The target is a phage regulatory CII family protein from Pseudodesulfovibrio, possibly one domain of it.

Target sequence: MSTPSLTEIVRDMVLNSGVPAKAVATEIRKPYTTLLRELNPDDDGCKLGVDLLGPIMKTCGNVAPLRFLASAMEYRIVPMQNVEPDKSTLADELLDDLPALAAYHKSMLDGENLEVVNRKMHQAIIELEENFVMYRRDYMKMAG

Starting nanobody, numbered sequentially along the chain: EVQLVESGGGLVQAGGSLRLSCVASGIDLKDGSLAWYRQPPGNERDWVATITNFAKLAADSVKGRFTVSRDNAKNTLYLQMNSLEPEDTATYYCWDQKNKIWGQGTLVTVSS

Predicted structure:
Amino acid sequence: MSTPSLTEIVRDMVLNSGVPAKAVATEIRKPYTTLLRELNPDDDGCKLGVDLLGPIMKTCGNVAPLRFLASAMEYRIVPMQNVEPDKSTLADELLDDLPALAAYHKSMLDGENLEVVNRKMHQAIIELEENFVMYRRDYMKMAG
Amino acid sequence: EVQLVESGGGLVQAGGSLRLSCVASGIDLKDGSLAWYRQPPGNERDWVATITNFAKLAADSVKGRFTVSRDNAKNTLYLQMNSLEPEDTATYYCWDQKNKIWGQGTLVTVSS
Repeated sequence: MSTPSLTEIVRDMVLNSGVPAKAVATEIRKPYTTLLRELNPDDDGCKLGVDLLGPIMKTCGNVAPLRFLASAMEYRIVPMQNVEPDKSTLADELLDDLPALAAYHKSMLDGENLEVVNRKMHQAIIELEENFVMYRRDYMKMAG
Repeated sequence: EVQLVESGGGLVQAGGSLRLSCVASGIDLKDGSLAWYRQPPGNERDWVATITNFAKLAADSVKGRFTVSRDNAKNTLYLQMNSLEPEDTATYYCWDQKNKIWGQGTLVTVSS
């Protein structure tokens, strides 16, 4: 069993997204059959251009290739501009932090596997990002 | 319990408009790829439109007439359908890519 290639990750994203692969091809202005060849990991002569990686992820609404590369380089990714608070007030958003942080800490104390601990860490980070988005929003309203 | 519930379907005359809603419970619709599909009578499900955090996309057959949107505060996905044609008659389903779940569907019938 081999580690999946970046090409395989992108192919799986395109084929399993909420957007048909033909529509993805149209959006990035690439012929559909060419896209399929470039997403074939066994085709050494036909590879997807690196500049298309971002546009394809945006079209599919999925950052699996970015997550794959970050993990391979021992980095972590955190969403910044797309974090939207699910509460209407800052006070309500702050209430979301404590359960997420507690779940993260408890998972480490319970000796959960790394995949579980990592998922809880990401959830806690998302809650903190939502707090800042909310604070910035309220700050900008007062400054305006 | 996790579910998606569509509503807003019904009988409408050609040239008319409808707005479909898809309300999620037990899951959060933000930060994902959300789609509308439709299944015409006796046919397979066809993709209609998708909204992601970065883009809105629509099938060529509905481009310019249908608009997908979402309201994160209400945890609701919408499909605004304008200039309806009899060929738009189908059961419309919402789909959440993140959780890989479908709604139950809402029937839209467009009469000539």

All structures described here, and every gain, loss or tie in binding, were computed rather than measured.

The first candidate was D28H/T52D/N53L. In the nanobody's CDR2, T52 had hydrogen-bonded to the backbone of target K58 and rested against G61, while N53 grazed target N82. D28, in CDR1, had no lasting contact. The variant was predicted to bind more weakly than the starting design, which remained the baseline. It could not be placed reliably on the target. Aspartate may have been a poor partner for a backbone carbonyl, but the edits were not tested separately.

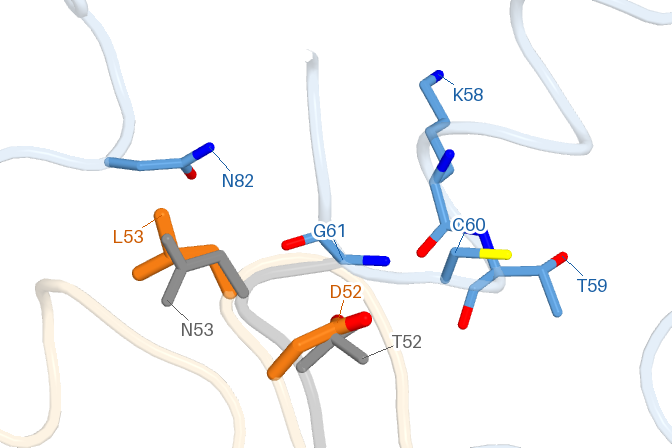
T52D and N53L overlaid on the baseline's pose near target K58, G61 and N82, with old side chains gray, new ones orange and target residues blue. These views use one predicted model apiece and draw its polar contacts as dashes; the text counts only contacts that most of the models share.

F54D replaced a CDR2 ring that lay against target K58. This binder was expected to bind more weakly than the baseline, and its position on the target became uncertain. Although aspartate can pair with lysine, the ring's broad nonpolar surface was probably worth more here than a negative charge.

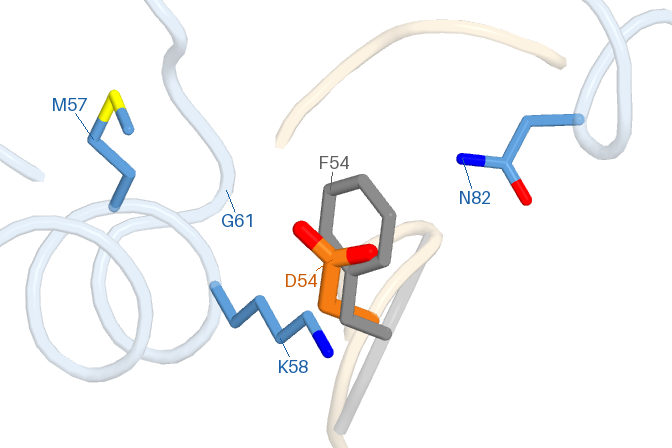
F54D overlaid on the baseline's pose beside target M57, K58 and G61.

S33R/T50I/N53Y altered T50, which hydrogen-bonded to the backbone of target G18 and touched V19. S33 had only brushed target G18 and C60, and N53 target N82. Binding dropped, per the model, and no dependable pose emerged. The loss of the threonine hydroxyl and crowding by larger side chains were both plausible causes.

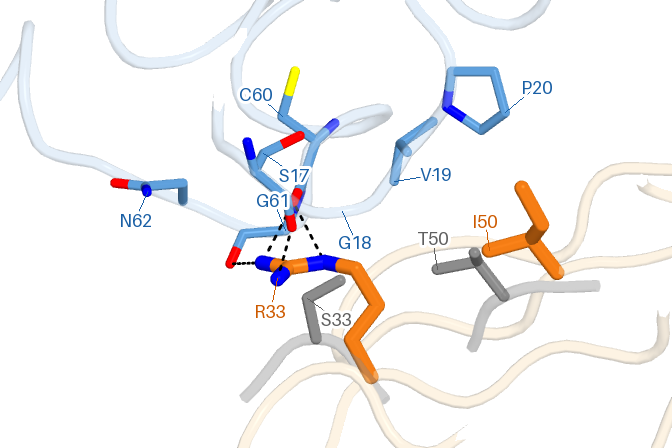
S33R and T50I near target S17, G18, V19 and C60.

A55K lengthened a CDR2 residue that scarcely reached target K58. The variant was predicted to bind more strongly and became the baseline. The new lysine lay against target E27 and formed a salt bridge with it. Its length and positive charge apparently recruited an acidic partner beyond the reach of alanine.

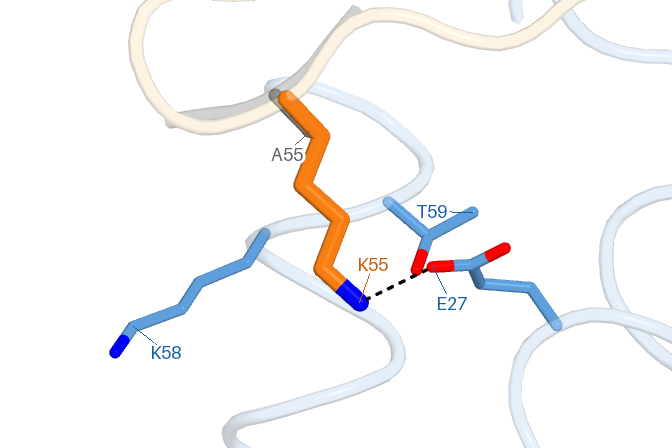
A55K with target E27, K58 and T59.

F54I exchanged the ring on target K58 for a branched aliphatic group. This binder was computed to bind far more weakly than the baseline and had no well-defined placement. Taken with F54D, the result suggested that hydrophobicity alone was insufficient and that the site favored a flat aromatic face.

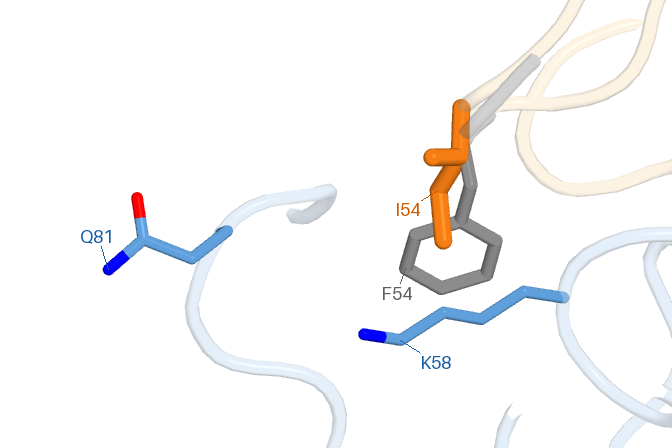
F54I near target K58 and Q81.

With T52N, the edit fell on the threonine that bonded to the backbone of target K58 and touched G61. Modelled binding rose, and the candidate became the baseline. N52 kept both contacts and added a hydrogen bond to the backbone of target T59. An amide can donate two hydrogen bonds, which probably suited the free carbonyls at the end of this target helix.

The surroundings shifted too. Nanobody Y37 replaced T50 as the partner of the target G18 backbone, Q97 bonded to the backbone of target N16, and L57 settled against target V19.

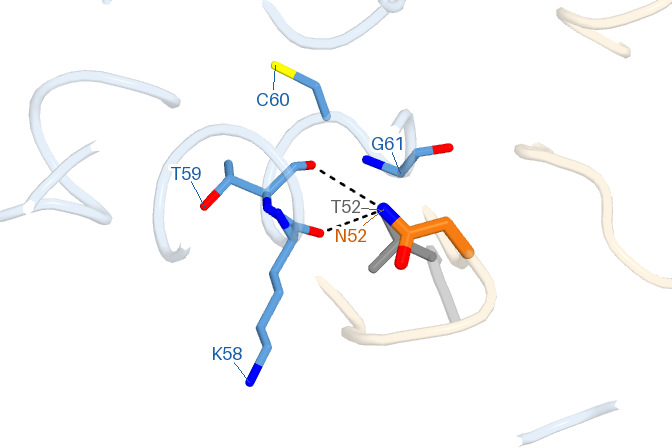
T52N beside target K58, T59, C60 and G61.

K30M/D31Q/F54H changed two CDR1 residues that skimmed target E84 and N82, respectively, along with the ring that now covered target K58 and G61. Weaker binding than the baseline's was predicted. M30 and Q31 made no persistent contacts, H54 retained only target K58, and nanobody L57 left target T59. A smaller, more polar ring may have covered the site less well, though the CDR1 edits could have contributed.

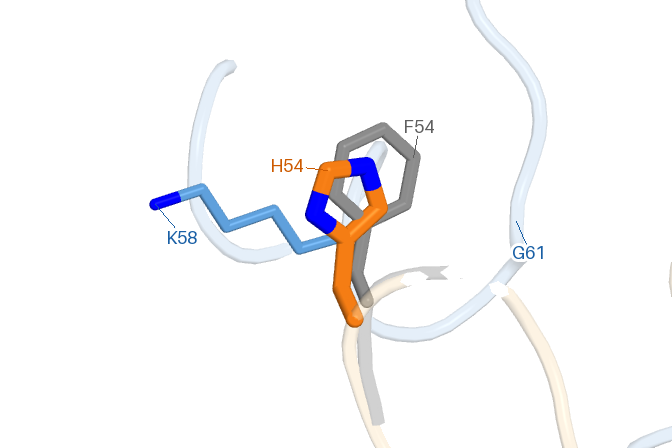
F54H with target K58 and G61.

L57Y enlarged a CDR2 leucine nestled among target V19, E27 and T59. This binder was expected to bind far more weakly than the baseline. No trustworthy pose was found, possibly because the long, rigid tyrosine did not fit the space that leucine had filled.

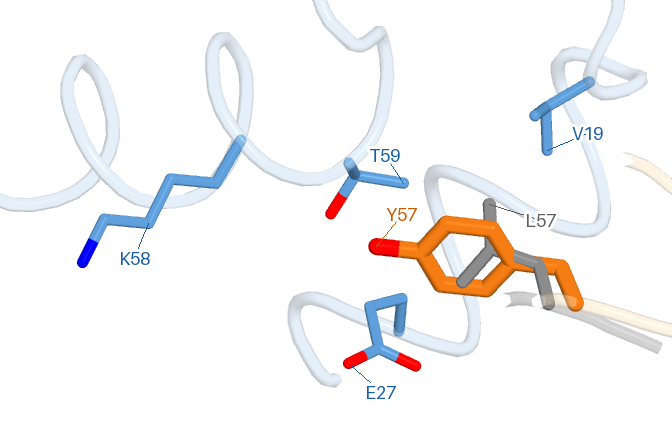
L57Y among target V19, E27, K58 and T59.

K30R/S33E/L57I changed the same leucine, together with K30, which grazed target E84, and S33, which grazed target S17 and C60. Binding held steady, per the model, and the baseline was retained. R30 formed a salt bridge with target E84, E33 met target G18, and I57 kept target E27 and T59 but lost V19. Nanobody F54 and Q97 gained contacts with target V63 and G18, respectively, while Y37 and W95 lost their hold on target G18. The gains and losses may have cancelled.

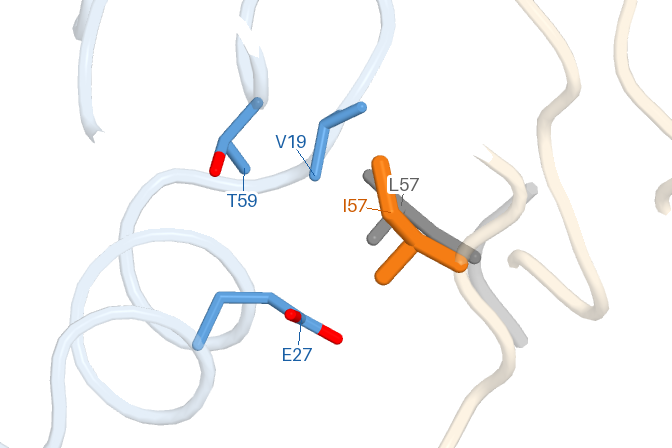
L57I with target V19, E27 and T59.

In N53Y/L57A/Q97N, the outgoing N53 had touched target N82 and hydrogen-bonded to it through its own backbone. L57 had spanned target V19, E27 and T59, and Q97, in CDR3, had engaged target N16 and S17. The variant was predicted to bind more weakly than the baseline.

Yet Y53 bonded to the backbone of target Q81 and N82, N97 bonded to that of target N16, S17 and G18, and nanobody K63 formed a salt bridge with target E27. A57, however, touched only target E27, and W95 slipped off target G18. The added polar contacts perhaps failed to repay the lost nonpolar packing.

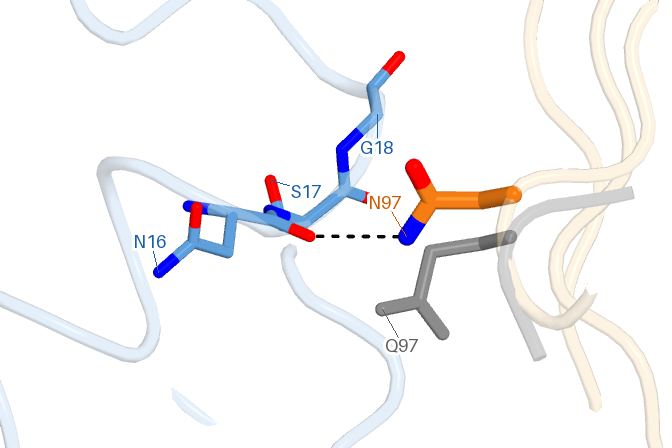
Q97N beside target N16, S17 and G18.

S33V/N53G/K55A removed the lysine that paired with target E27 and leaned on K58, the asparagine at target N82, and the serine that brushed target S17 and C60. This binder was computed to bind far more weakly than the baseline. A55 hardly reached target K58, G53 had no stable contact, V33 remained marginal, and Y37 lost its bond to target G18. Given the earlier gain from A55K alone, the missing salt bridge probably explained part of the decline.

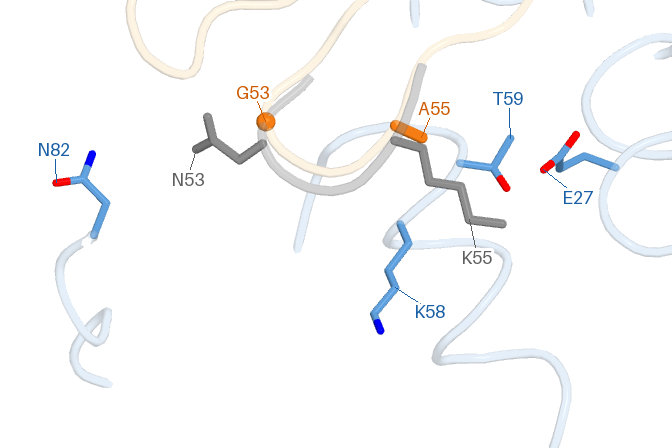
K55A and N53G with target E27, K58, T59 and N82.

L57V shortened the side chain lying against target V19, E27 and T59. Modelled binding stayed about level, so the baseline kept its leucine. V57 held target V19 and E27, while nanobody K55 took over target T59, F54 reached target V63, and T50 replaced Y37 at target G18. The neighbors seemed to compensate for the smaller residue.

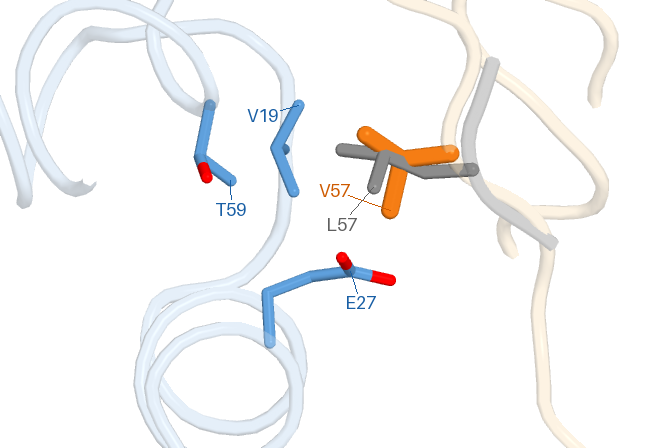
L57V among target V19, E27 and T59.

S33Y/N53K/L57I replaced the serine near target S17 and C60, the asparagine bonded to target N82, and the leucine on target V19, E27 and T59. The variant was predicted to bind more weakly than the baseline. I57 preserved all of leucine's partners, and Y33 bonded to the backbone of target G61 and touched N62, but K53 merely skimmed target Q81. Losing target N82 may have mattered, although the contacts did not settle the cause.

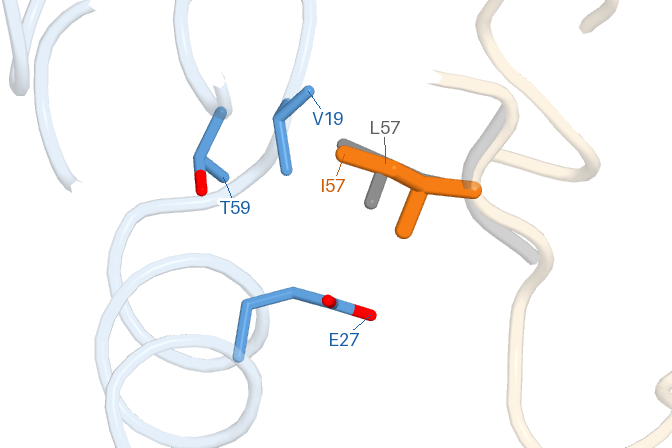
L57I beside target V19, E27 and T59.

D31N neutralized a CDR1 residue in glancing contact with target N82. This binder was expected to bind about as strongly as the baseline and was not carried forward. N31 was equally peripheral, suggesting that the charge mattered little.

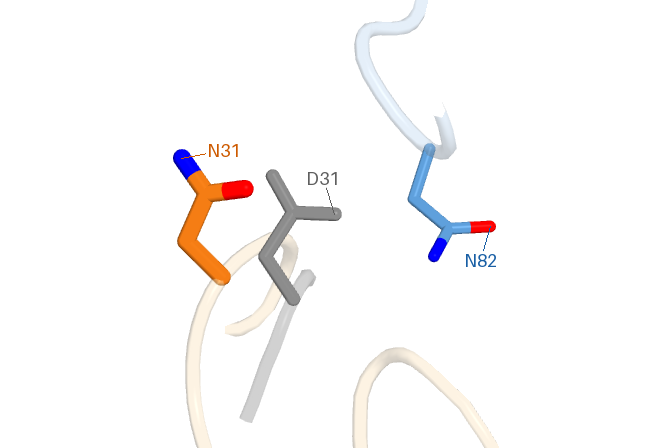
D31N near target N82.

N52M/F54E/L57S changed much of the CDR2 contact surface: the amide bonded to target K58 and T59, the ring over target K58 and G61, and the leucine on target V19, E27 and T59. Binding fell steeply, per the model, and the complex had no credible pose. Hydrogen bonding, aromatic surface and aliphatic packing had been stripped away together, so their shares of the loss were unknown.

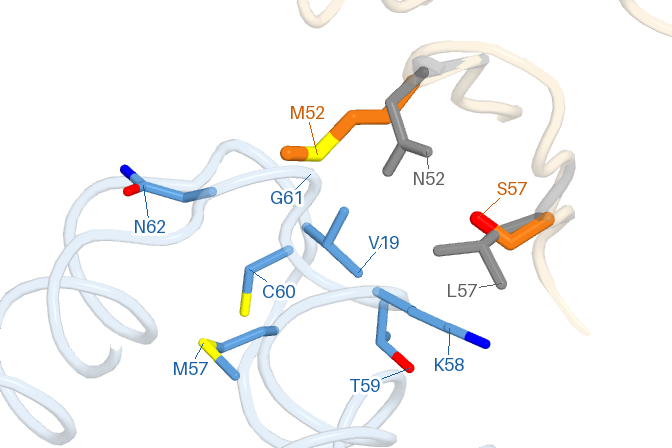
N52M and L57S overlaid on the baseline's pose near target V19, K58, T59 and G61.

D31N/F54W/K100Q altered the ring on target K58 and G61 and two fringe residues, D31 near target N82 and K100, in CDR3, near target N16. The variant was predicted to bind more strongly, and all three edits entered the baseline. W54 covered target V63 as well as K58 and G61, whereas N31 and Q100 stayed peripheral. Nanobody Q97 traded its backbone bond with target N16 for bonds with S17 and C60, and L57 left target T59. The broader ring was a likely contributor, since D31N alone had been neutral, but its effect was not separated from that of K100Q.

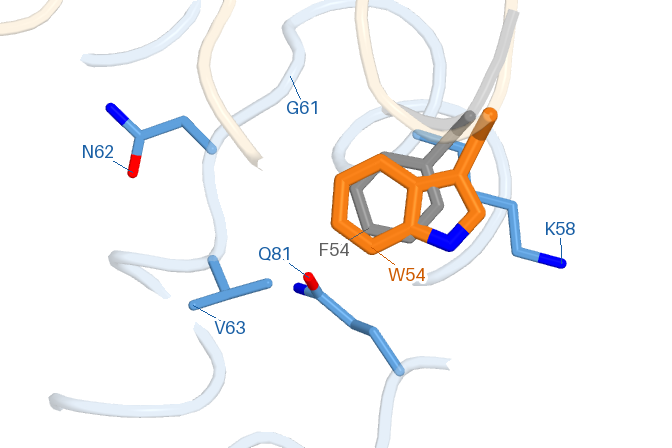
F54W with target K58, G61, N62 and V63.

L57V was evaluated on this new baseline, where leucine touched target V19 and E27. This time the binder was computed to bind more weakly, and the edit was dropped. V57 retained only target E27, nanobody K55 picked up target T59, and Q97 returned to target N16, giving up its bonds to S17 and C60. The cost of shortening leucine apparently depended on how the surrounding residues adjusted.

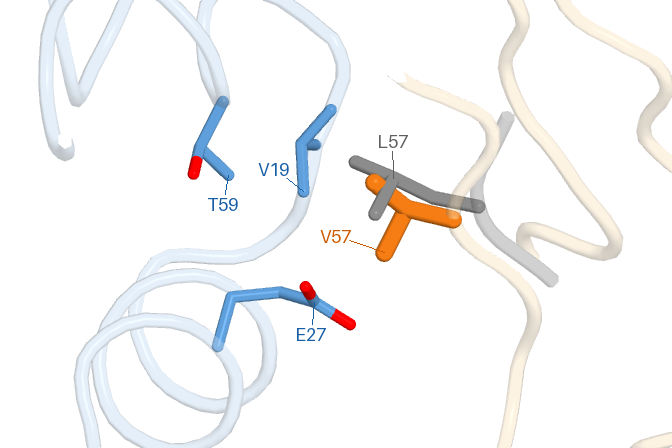
L57V next to target V19, E27 and T59.

The best design overall carried D31N/T52N/F54W/A55K/K100Q. It was predicted to bind far more strongly than the starting nanobody, with moderate confidence in the modelled interface.

Final sequence: EVQLVESGGGLVQAGGSLRLSCVASGIDLKNGSLAWYRQPPGNERDWVATINNWKKLAADSVKGRFTVSRDNAKNTLYLQMNSLEPEDTATYYCWDQKNQIWGQGTLVTVSS

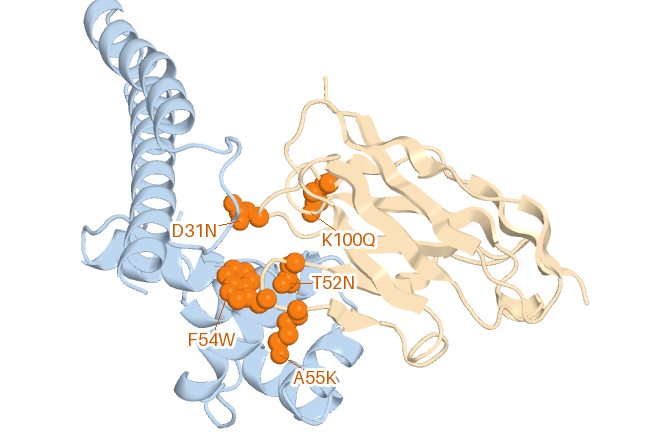
The final complex, with the target pale blue, the nanobody pale orange and the side chains that differ from the start as orange spheres.

The predictions favored a binder anchored through CDR2. They preferred a neutral amide at position 52 for the backbone of target K58 and T59, a large aromatic ring at 54 over target K58, G61 and V63, and a lysine at 55 to pair with target E27. At 57, leucine was the most dependable fit against target V19 and E27, with isoleucine or valine tolerated in some settings. Around this core, nanobody W47 covered target V19, P20 and A23, T50 touched target V19, and Y37, W95 and Q97 engaged the target's S17–G18 loop, although none of these was varied alone.

The predictions disfavored an acidic or aliphatic residue at 54, tyrosine at 57, and combinations that removed the amide at 52 or the lysine at 55. Candidates that added polar contacts through positions 30, 33 or 53 brought no predicted gain, and each had also given up contacts elsewhere.